Q: The site on this DUF4286 domain-containing protein from Aquicella spans helices and a strand, mixing acidic D71 and E76, basic R78 and R93, and nonpolar A79 and I82. How does a nanobody satisfy such mixed chemistry? Numbering is sequential along each chain.

Target: MVIYEVNLSINNDIFQEYYEWLLPHIQQMLLFNGFIKSEIGMVENNEDDNQNHLRVSYTVDSYDNLQHYFDHHASEMRAEAINRFGDKINVTRRIILEPLTLCA

Starting nanobody: QVQLQESGGGLEQPGGSLRLSCATSGVTFIIRPMGWYRQAPGKQRELVATFESRDIPHYADFVEGRFTISRDNAKNTVYLQMNGLRPEDTAVYYCHAVLRNRRTGIESDYWGQGTQVTVSS

Predicted structure:
Amino acid sequence: MVIYEVNLSINNDIFQEYYEWLLPHIQQMLLFNGFIKSEIGMVENNEDDNQNHLRVSYTVDSYDNLQHYFDHHASEMRAEAINRFGDKINVTRRIILEPLTLCA
Amino acid sequence: QVQLQESGGGLEQPGGSLRLSCATSGVTFIIRPMGWYRQAPGKQRELVATFESRDIPHYADFVEGRFTISRDNAKNTVYLQMNGLRPEDTAVYYCHAVLRNRRTGIESDYWGQGTQVTVSS
Repeated sequence: MVIYEVNLSINNDIFQEYYEWLLPHIQQMLLFNGFIKSEIGMVENNEDDNQNHLRVSYTVDSYDNLQHYFDHHASEMRAEAINRFGDKINVTRRIILEPLTLCA
Repeated sequence: QVQLQESGGGLEQPGGSLRLSCATSGVTFIIRPMGWYRQAPGKQRELVATFESRDIPHYADFVEGRFTISRDNAKNTVYLQMNGLRPEDTAVYYCHAVLRNRRTGIESDYWGQGTQVTVSS
């Protein structure tokens, strides 16, 4: 099991439009083989930079299924966002291996 | 500092050919997908061609077999051979790469400044 983490920096003037587009986009992502769930959160921003920050994570059942997404689907999904919002969104990504949840 | 440098744009006639190059500087990065987008005046930036994995090319439908993406991994350079050029291919062509920082493991999108391709009508 792995986590695919996406961090988004979004100019405030387009945030509402982006968020309304993002939720259906995440639902489309969850249809890919091995994608189990997504968690979305606002990241606390202490800068005066006129931006909102989101963290979107996807839990995927294996690295192989995430790699299949990269090989066959990621370019199209990325192109969709770029076509609609251009360079108004800054995106960073990482892969988290061997996630472990501990409960109180 | 990461830079993507495009070259090879210019003015061409319909049916002509151009070859675009994009070189990456910055040896501390792992290149994931790398390829080309284009943007005509007043239009949205759109995918032309990209390597999704290092060996798997993907092309937009409008390419219709006219363009070929290739690469030289020793030079961290990607090429776009453009044949059968049409006036609607007129746009600024941008190199795009997803680069992973070796120290942090963080991947980001990087863009070149663009090269103009003009096909006379």

A: Initially, binder framework residues Y37, R45, L47 and W111 cover target A79 and I82, CDR2 meets the helix around D71, and CDR3 lies along the strand at R93. All structures and outcomes here are a model's predictions, plausible but untested by experiment.

Q: The first step is V98R, in CDR3, where the valine grazes target R78 and R93. Is it an upgrade?

A: No, a large predicted downgrade. No reliable bound arrangement emerges, perhaps because a positive charge beside two target arginines is repelled.

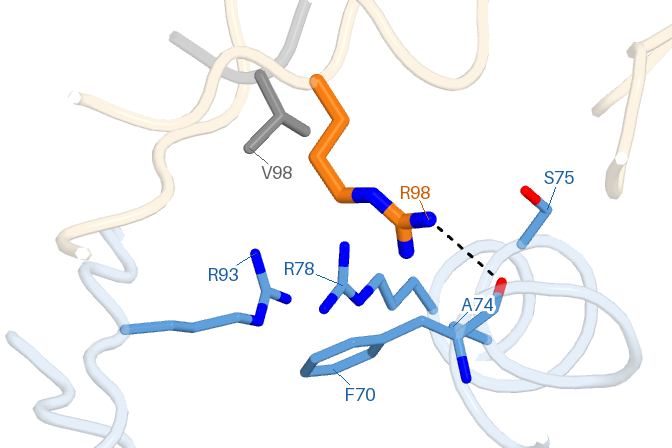
V98R near target R78 and R93, with the old side chain gray, the new one orange and target residues blue. Here and below, any dashes link polar atoms that lie close in one sampled model; some don't hold up in repeat predictions, and the text doesn't count them.

Q: Does V98E, replacing that same lightly touching valine, bind less or more avidly than the parent sequence?

A: Less avidly, by prediction, although the glutamate packs against target R78 and forms salt bridges with R78 and R93. Stripping water from its charge may cost more than the pairing returns. Neither charge improves on valine, which stays.

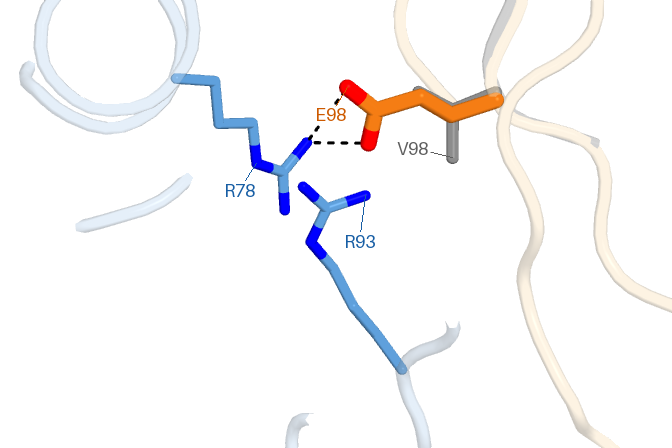
V98E with target R78 and R93.

Q: I only have budget for better binders. Does E52M qualify? This CDR2 glutamate rests against target D71 and S75.

A: It doesn't; predicted binding goes down. Methionine keeps both contacts and adds target H72, while binder L47 gains a backbone hydrogen bond to target N83. A greasy side chain probably suits this polar patch poorly.

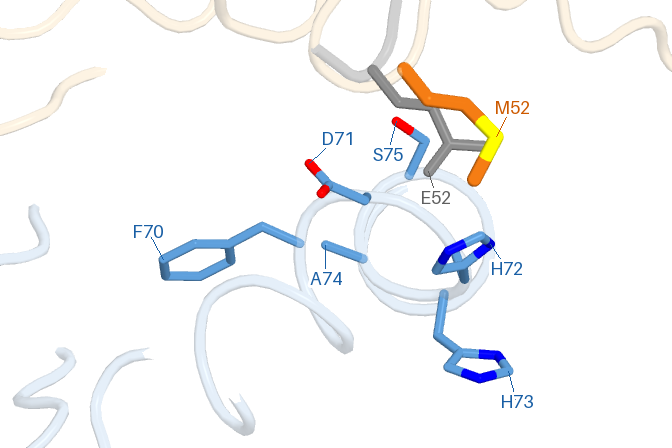
E52M with target D71, H72 and S75.

Q: G105 in CDR3 only brushes target R93 and R94. Does G105E leave binding intact?

A: No, it impairs modelled binding. The glutamate forms no salt bridge with either arginine, and binder E52 loses its packing on target D71. The loop may need glycine's flexibility.

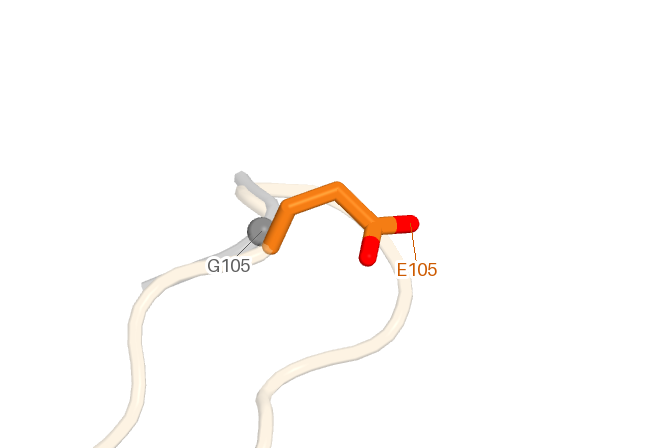
G105E, with no target residue close enough to be drawn.

Q: How would you characterise the impact of G105D, at that same glycine, on the bound state?

A: The computed bound state is destabilised. Aspartate merely skims target R94. Both acids appear to give up backbone freedom without gaining a partner, so glycine remains.

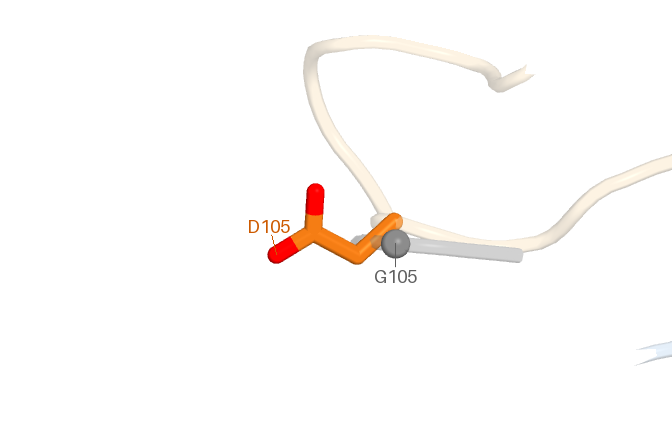
G105D, with no target residue near enough to show.

Q: S53 in CDR2 hydrogen-bonds to target D71. What would you expect S53D to do to binding strength?

A: Probably strengthen it. The aspartate hydrogen-bonds to target Q67 instead, whose amide can donate to a carboxylate. That exchange may outweigh having a like charge near D71. S53D enters the parent sequence.

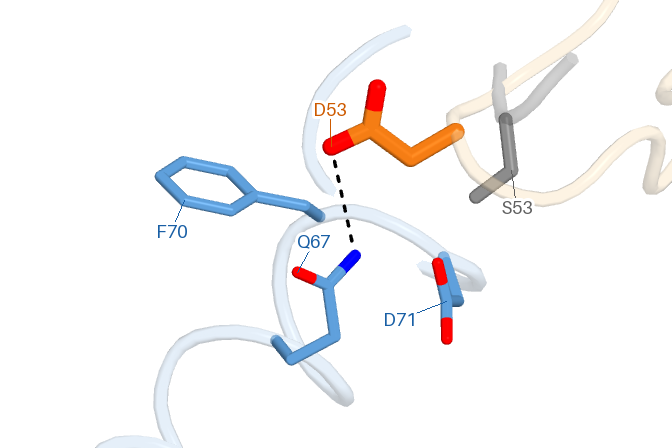
S53D with target Q67, F70 and D71.

Q: Is T28G+P33A an upgrade? Both are in CDR1, where T28 has no lasting target contact and P33 grazes target R78.

A: Yes, a predicted upgrade, and both mutations carry forward. G28 still makes no steady contact, A33 still grazes R78, and binder E52 loses its packing on target D71 and a hydrogen bond to S75. These contacts don't explain the gain, and neither mutation can be credited alone.

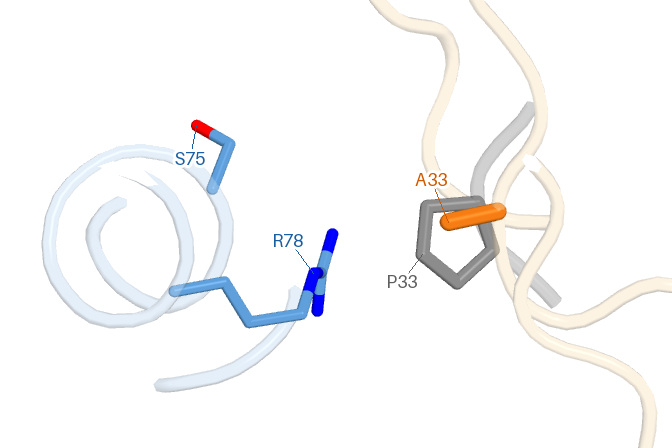
P33A with target S75 and R78.

Q: In this parent sequence, CDR2's H58 lies against target S75 and E76, and V98 against target R78. Does H58K+V98A bind less or more avidly?

A: Less avidly, the model suggests. Lysine packs on target H72 and S75 and hydrogen-bonds to the H72 backbone, but leaves E76, while alanine hardly reaches R78. Binder E107 gains salt bridges to target R78 and R93, and binder R54 packs on target D71. The lost packing may outweigh these additions, though either mutation could be responsible.

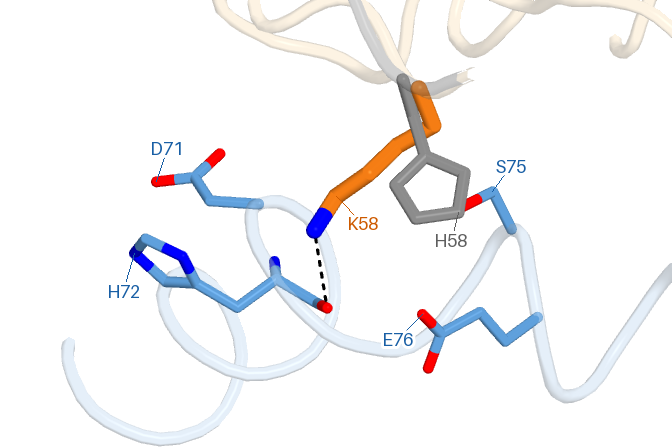
H58K with target H72, S75 and E76.

Q: Binder E52 now forms a salt bridge with target R78. Does E52P qualify for my budget?

A: It doesn't; predicted binding falls steeply. Proline scarcely touches target S75. Binder R32, Q44 and H58 lose their packing on target F70, N83 and S75 respectively, although binder L47 and E107 gain polar contacts. Proline offers no hydrogen-bond donor and restricts the backbone, so it may distort CDR2.

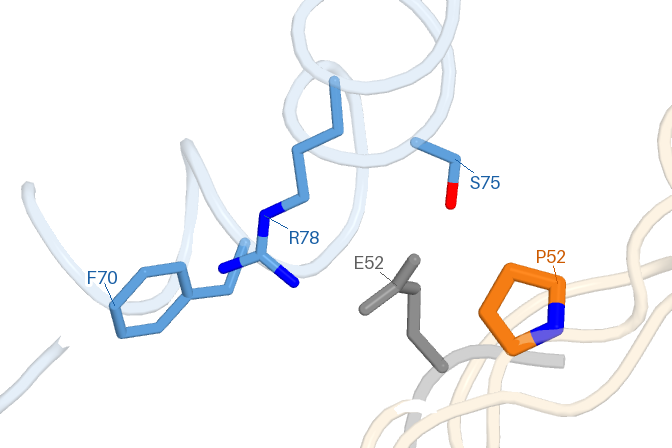
E52P with target F70, S75 and R78.

Q: D55 in CDR2 makes no steady target contact. Does D55G leave binding intact?

A: Yes, essentially untouched in the prediction. Glycine makes no steady contact either. Binder E52 gains a hydrogen bond to target S75, while binder R32 leaves target F70. This side chain seems to contribute little, and the parent sequence keeps D55.

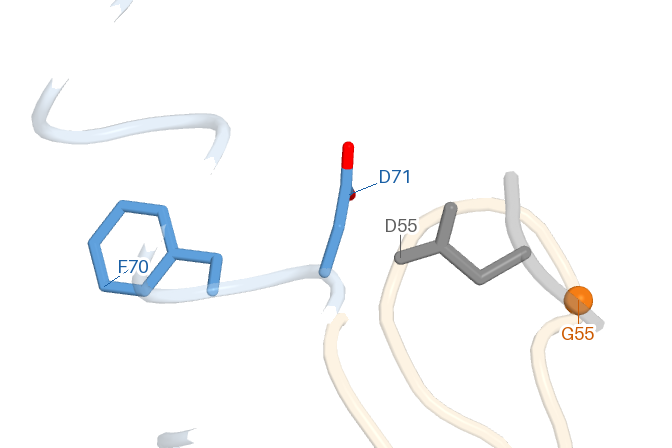
D55G with target F70 and D71.

Q: A33 grazes target R78, and S108 in CDR3 grazes target V91 and T92. How does A33Y+S108L affect the bound state?

A: It is strongly destabilised in the model. Tyrosine packs on R78 and leucine on T92. Binder E107 gains a salt bridge to R78, but binder E52 and V98 lose their contacts with it. The ring may crowd that arginine, though the leucine could share the blame.

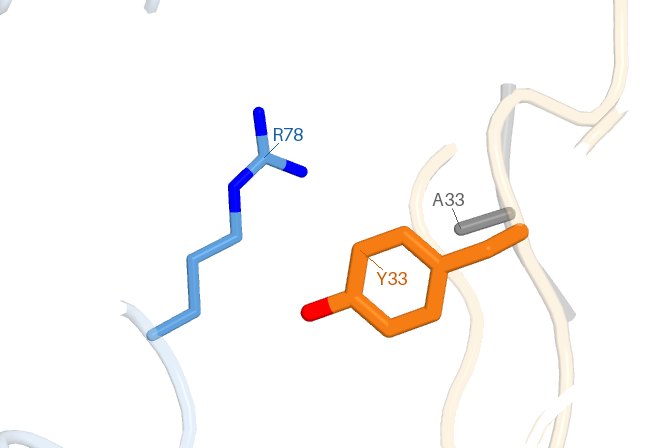
A33Y with target R78.

Q: I106 in CDR3 packs against target T92 and R94. What should I106V do to binding strength?

A: Probably nothing. Valine, one carbon smaller, keeps T92 and gives up R94, suggesting that this extra reach matters little. Isoleucine stays.

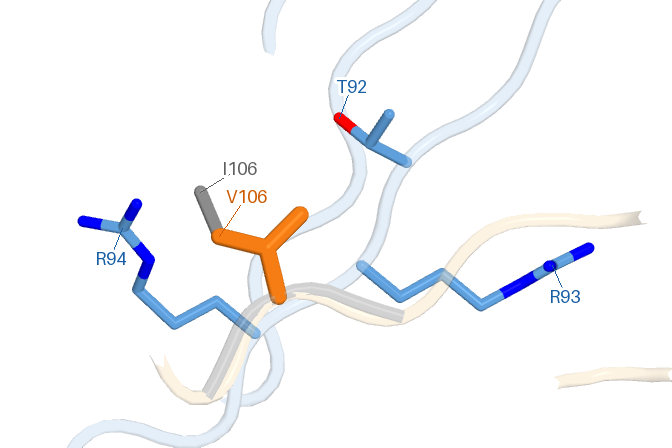
I106V with target T92, R93 and R94.

Q: Is E52Y+R54I an upgrade? E52 pairs with target R78, while CDR2's R54 packs on target Q67 and forms a salt bridge with D71.

A: No, a large computed downgrade. Tyrosine packs on target F70 and R78 and hydrogen-bonds to R78, while isoleucine simply rests on D71. Binder D53 regains a hydrogen bond to Q67, but binder V98 loses R78. Both salt bridges go, which may contribute, but this step alone cannot separate the mutations.

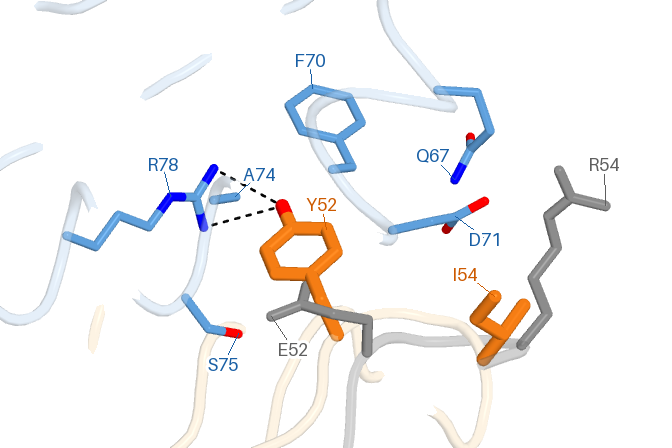
E52Y+R54I with target Q67, F70, D71 and R78.

Q: In CDR3, E107 packs on target R93 and shares a backbone-to-backbone hydrogen bond with it, while D109 forms a salt bridge with it. Does E107S+D109E bind less or more avidly?

A: Far less avidly, by prediction. Neither new residue holds a steady contact, the nanobody shifts position, and binder R32 leaves target F70. The original pair likely anchors CDR3 to the strand. D109E preserves charge, so geometry may matter, but its effect is not isolated.

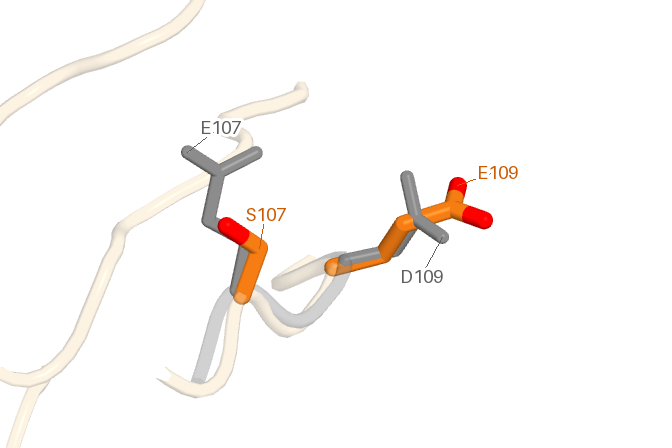
E107S+D109E, with the old binder laid onto the new pose and no target residue close enough to be drawn.

Q: Does E52Y alone, replacing the glutamate paired with target R78, qualify for my budget?

A: It doesn't; predicted binding goes down. Tyrosine contacts target F70, A74, S75 and R78, hydrogen-bonding to the last, but binder R32 and V98 lose F70 and R78. The ring seems to displace its neighbours. The drop is smaller than with E52Y+R54I, suggesting that binder R54 is valuable.

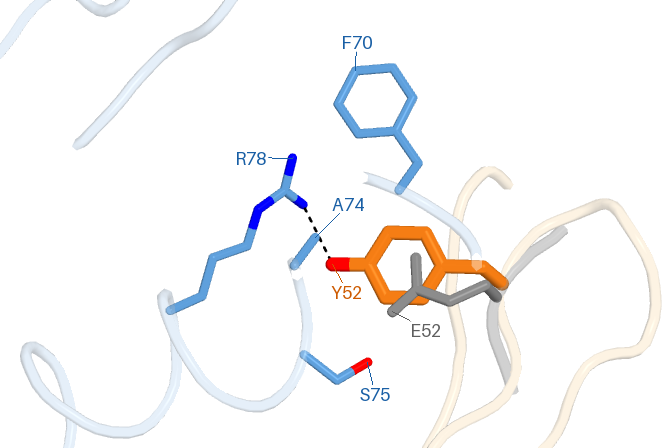
E52Y with target F70, A74, S75 and R78.

Q: Does E52D, shortening that same partner of target R78, leave binding intact?

A: No, it impairs computed binding. Aspartate loses the salt bridge and only brushes target D71 and S75. Binder R54 moves from target Q67 toward D71, and binder R32 and Q44 lose their packing, though L47 gains a backbone hydrogen bond. The shorter acid probably leaves an unpaired negative charge beside D71.

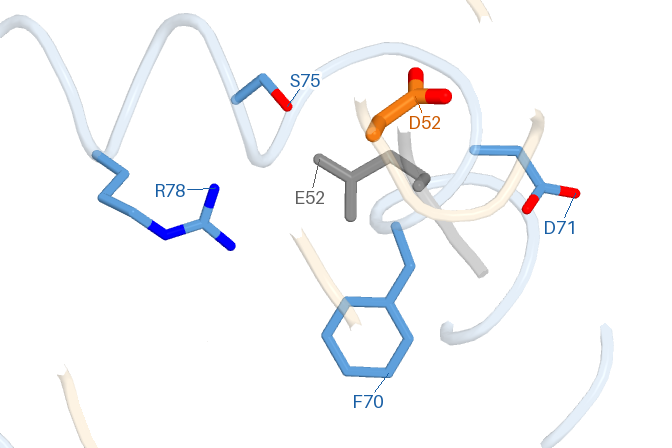
E52D with target D71, S75 and R78.

Q: Binder D53 sits near the like charge of target D71, and S108 skims target V91 and T92. What is the impact of D53H+S108R on the bound state?

A: The modelled bound state is destabilised. Histidine finds no steady contact, arginine packs on T92, and binder E52 gains packing on target F70. Removing the like charge is not enough to carry this pair. Both pairs that enlarge position 108 fare worse, but neither isolates that change.

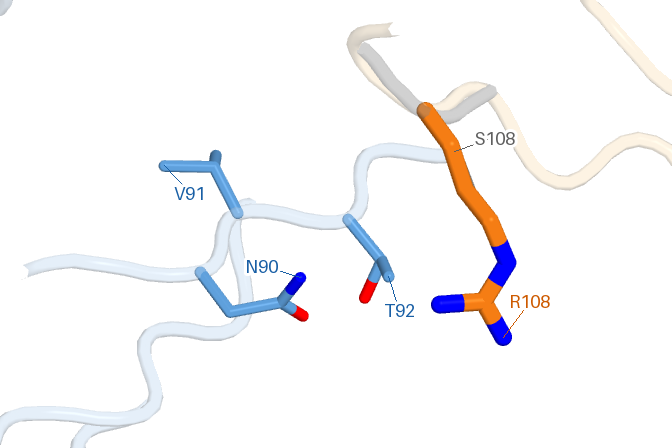
S108R with target N90, V91 and T92.

Q: What would you expect from E52N, again replacing the glutamate that pairs with target R78?

A: Probably stronger binding, and the mutation is kept. Asparagine gives up the salt bridge and hydrogen-bonds to target D71. Binder R54 gains packing on D71, while binder R32 leaves target F70. Asparagine is about aspartate's size, but is neutral and can donate a hydrogen bond. A compact donor seems to fit here better than an acid, proline, methionine or tyrosine.

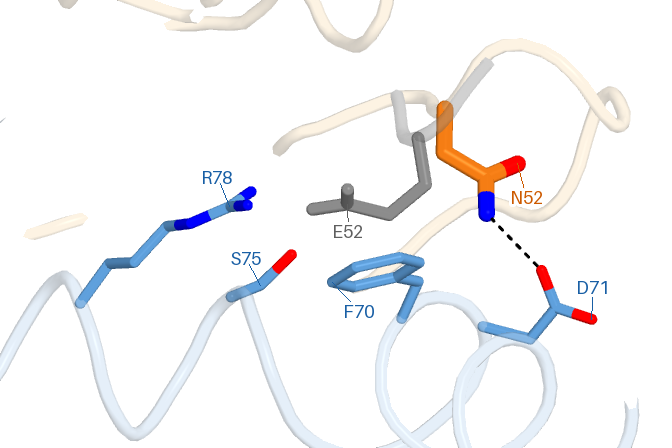
E52N with target D71, S75 and R78.

Q: Which design is best overall?

A: The one carrying T28G+P33A+E52N+S53D, predicted to bind far better than the start, with a confidently modelled interface.

Final nanobody: QVQLQESGGGLEQPGGSLRLSCATSGVGFIIRAMGWYRQAPGKQRELVATFNDRDIPHYADFVEGRFTISRDNAKNTVYLQMNGLRPEDTAVYYCHAVLRNRRTGIESDYWGQGTQVTVSS

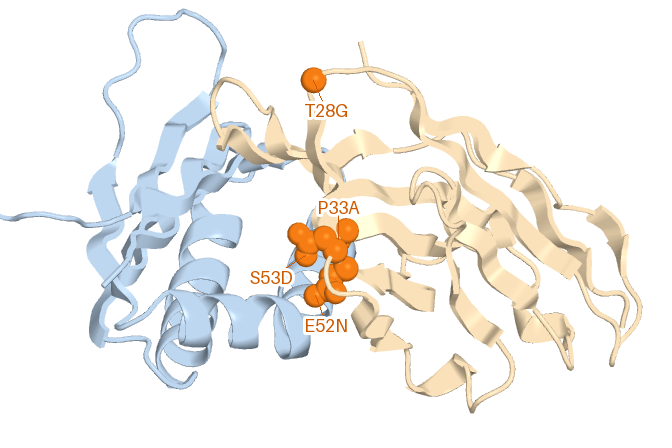
The final complex, with the target pale blue, the binder pale orange and side chains that differ from the start as orange spheres.

Q: What does this target want from a binder?

A: The predictions favor surrounding target D71 with a small neutral donor at binder 52, arginine at 54 for a salt bridge, and packing from I56, with H58 against target S75 and E76. Aspartate beats serine at binder 53, although its hydrogen bond to target Q67 does not persist.

On the strand, they favor keeping binder E107 and D109 against target R93, with a branched nonpolar residue at 106 on target T92. Binder Y37, L47 and W111 cover target A79 and I82, while Q44 and R45 meet target N83, though these framework positions are never varied.

They also favor binder G28 and A33 as a pair, valine at 98 and glycine at 105. Avoid charge at 98, acids at 105, proline or bulk at 52, and enlarging 33 and 108 together. Extra contacts, even salt bridges, do not by themselves improve predicted binding.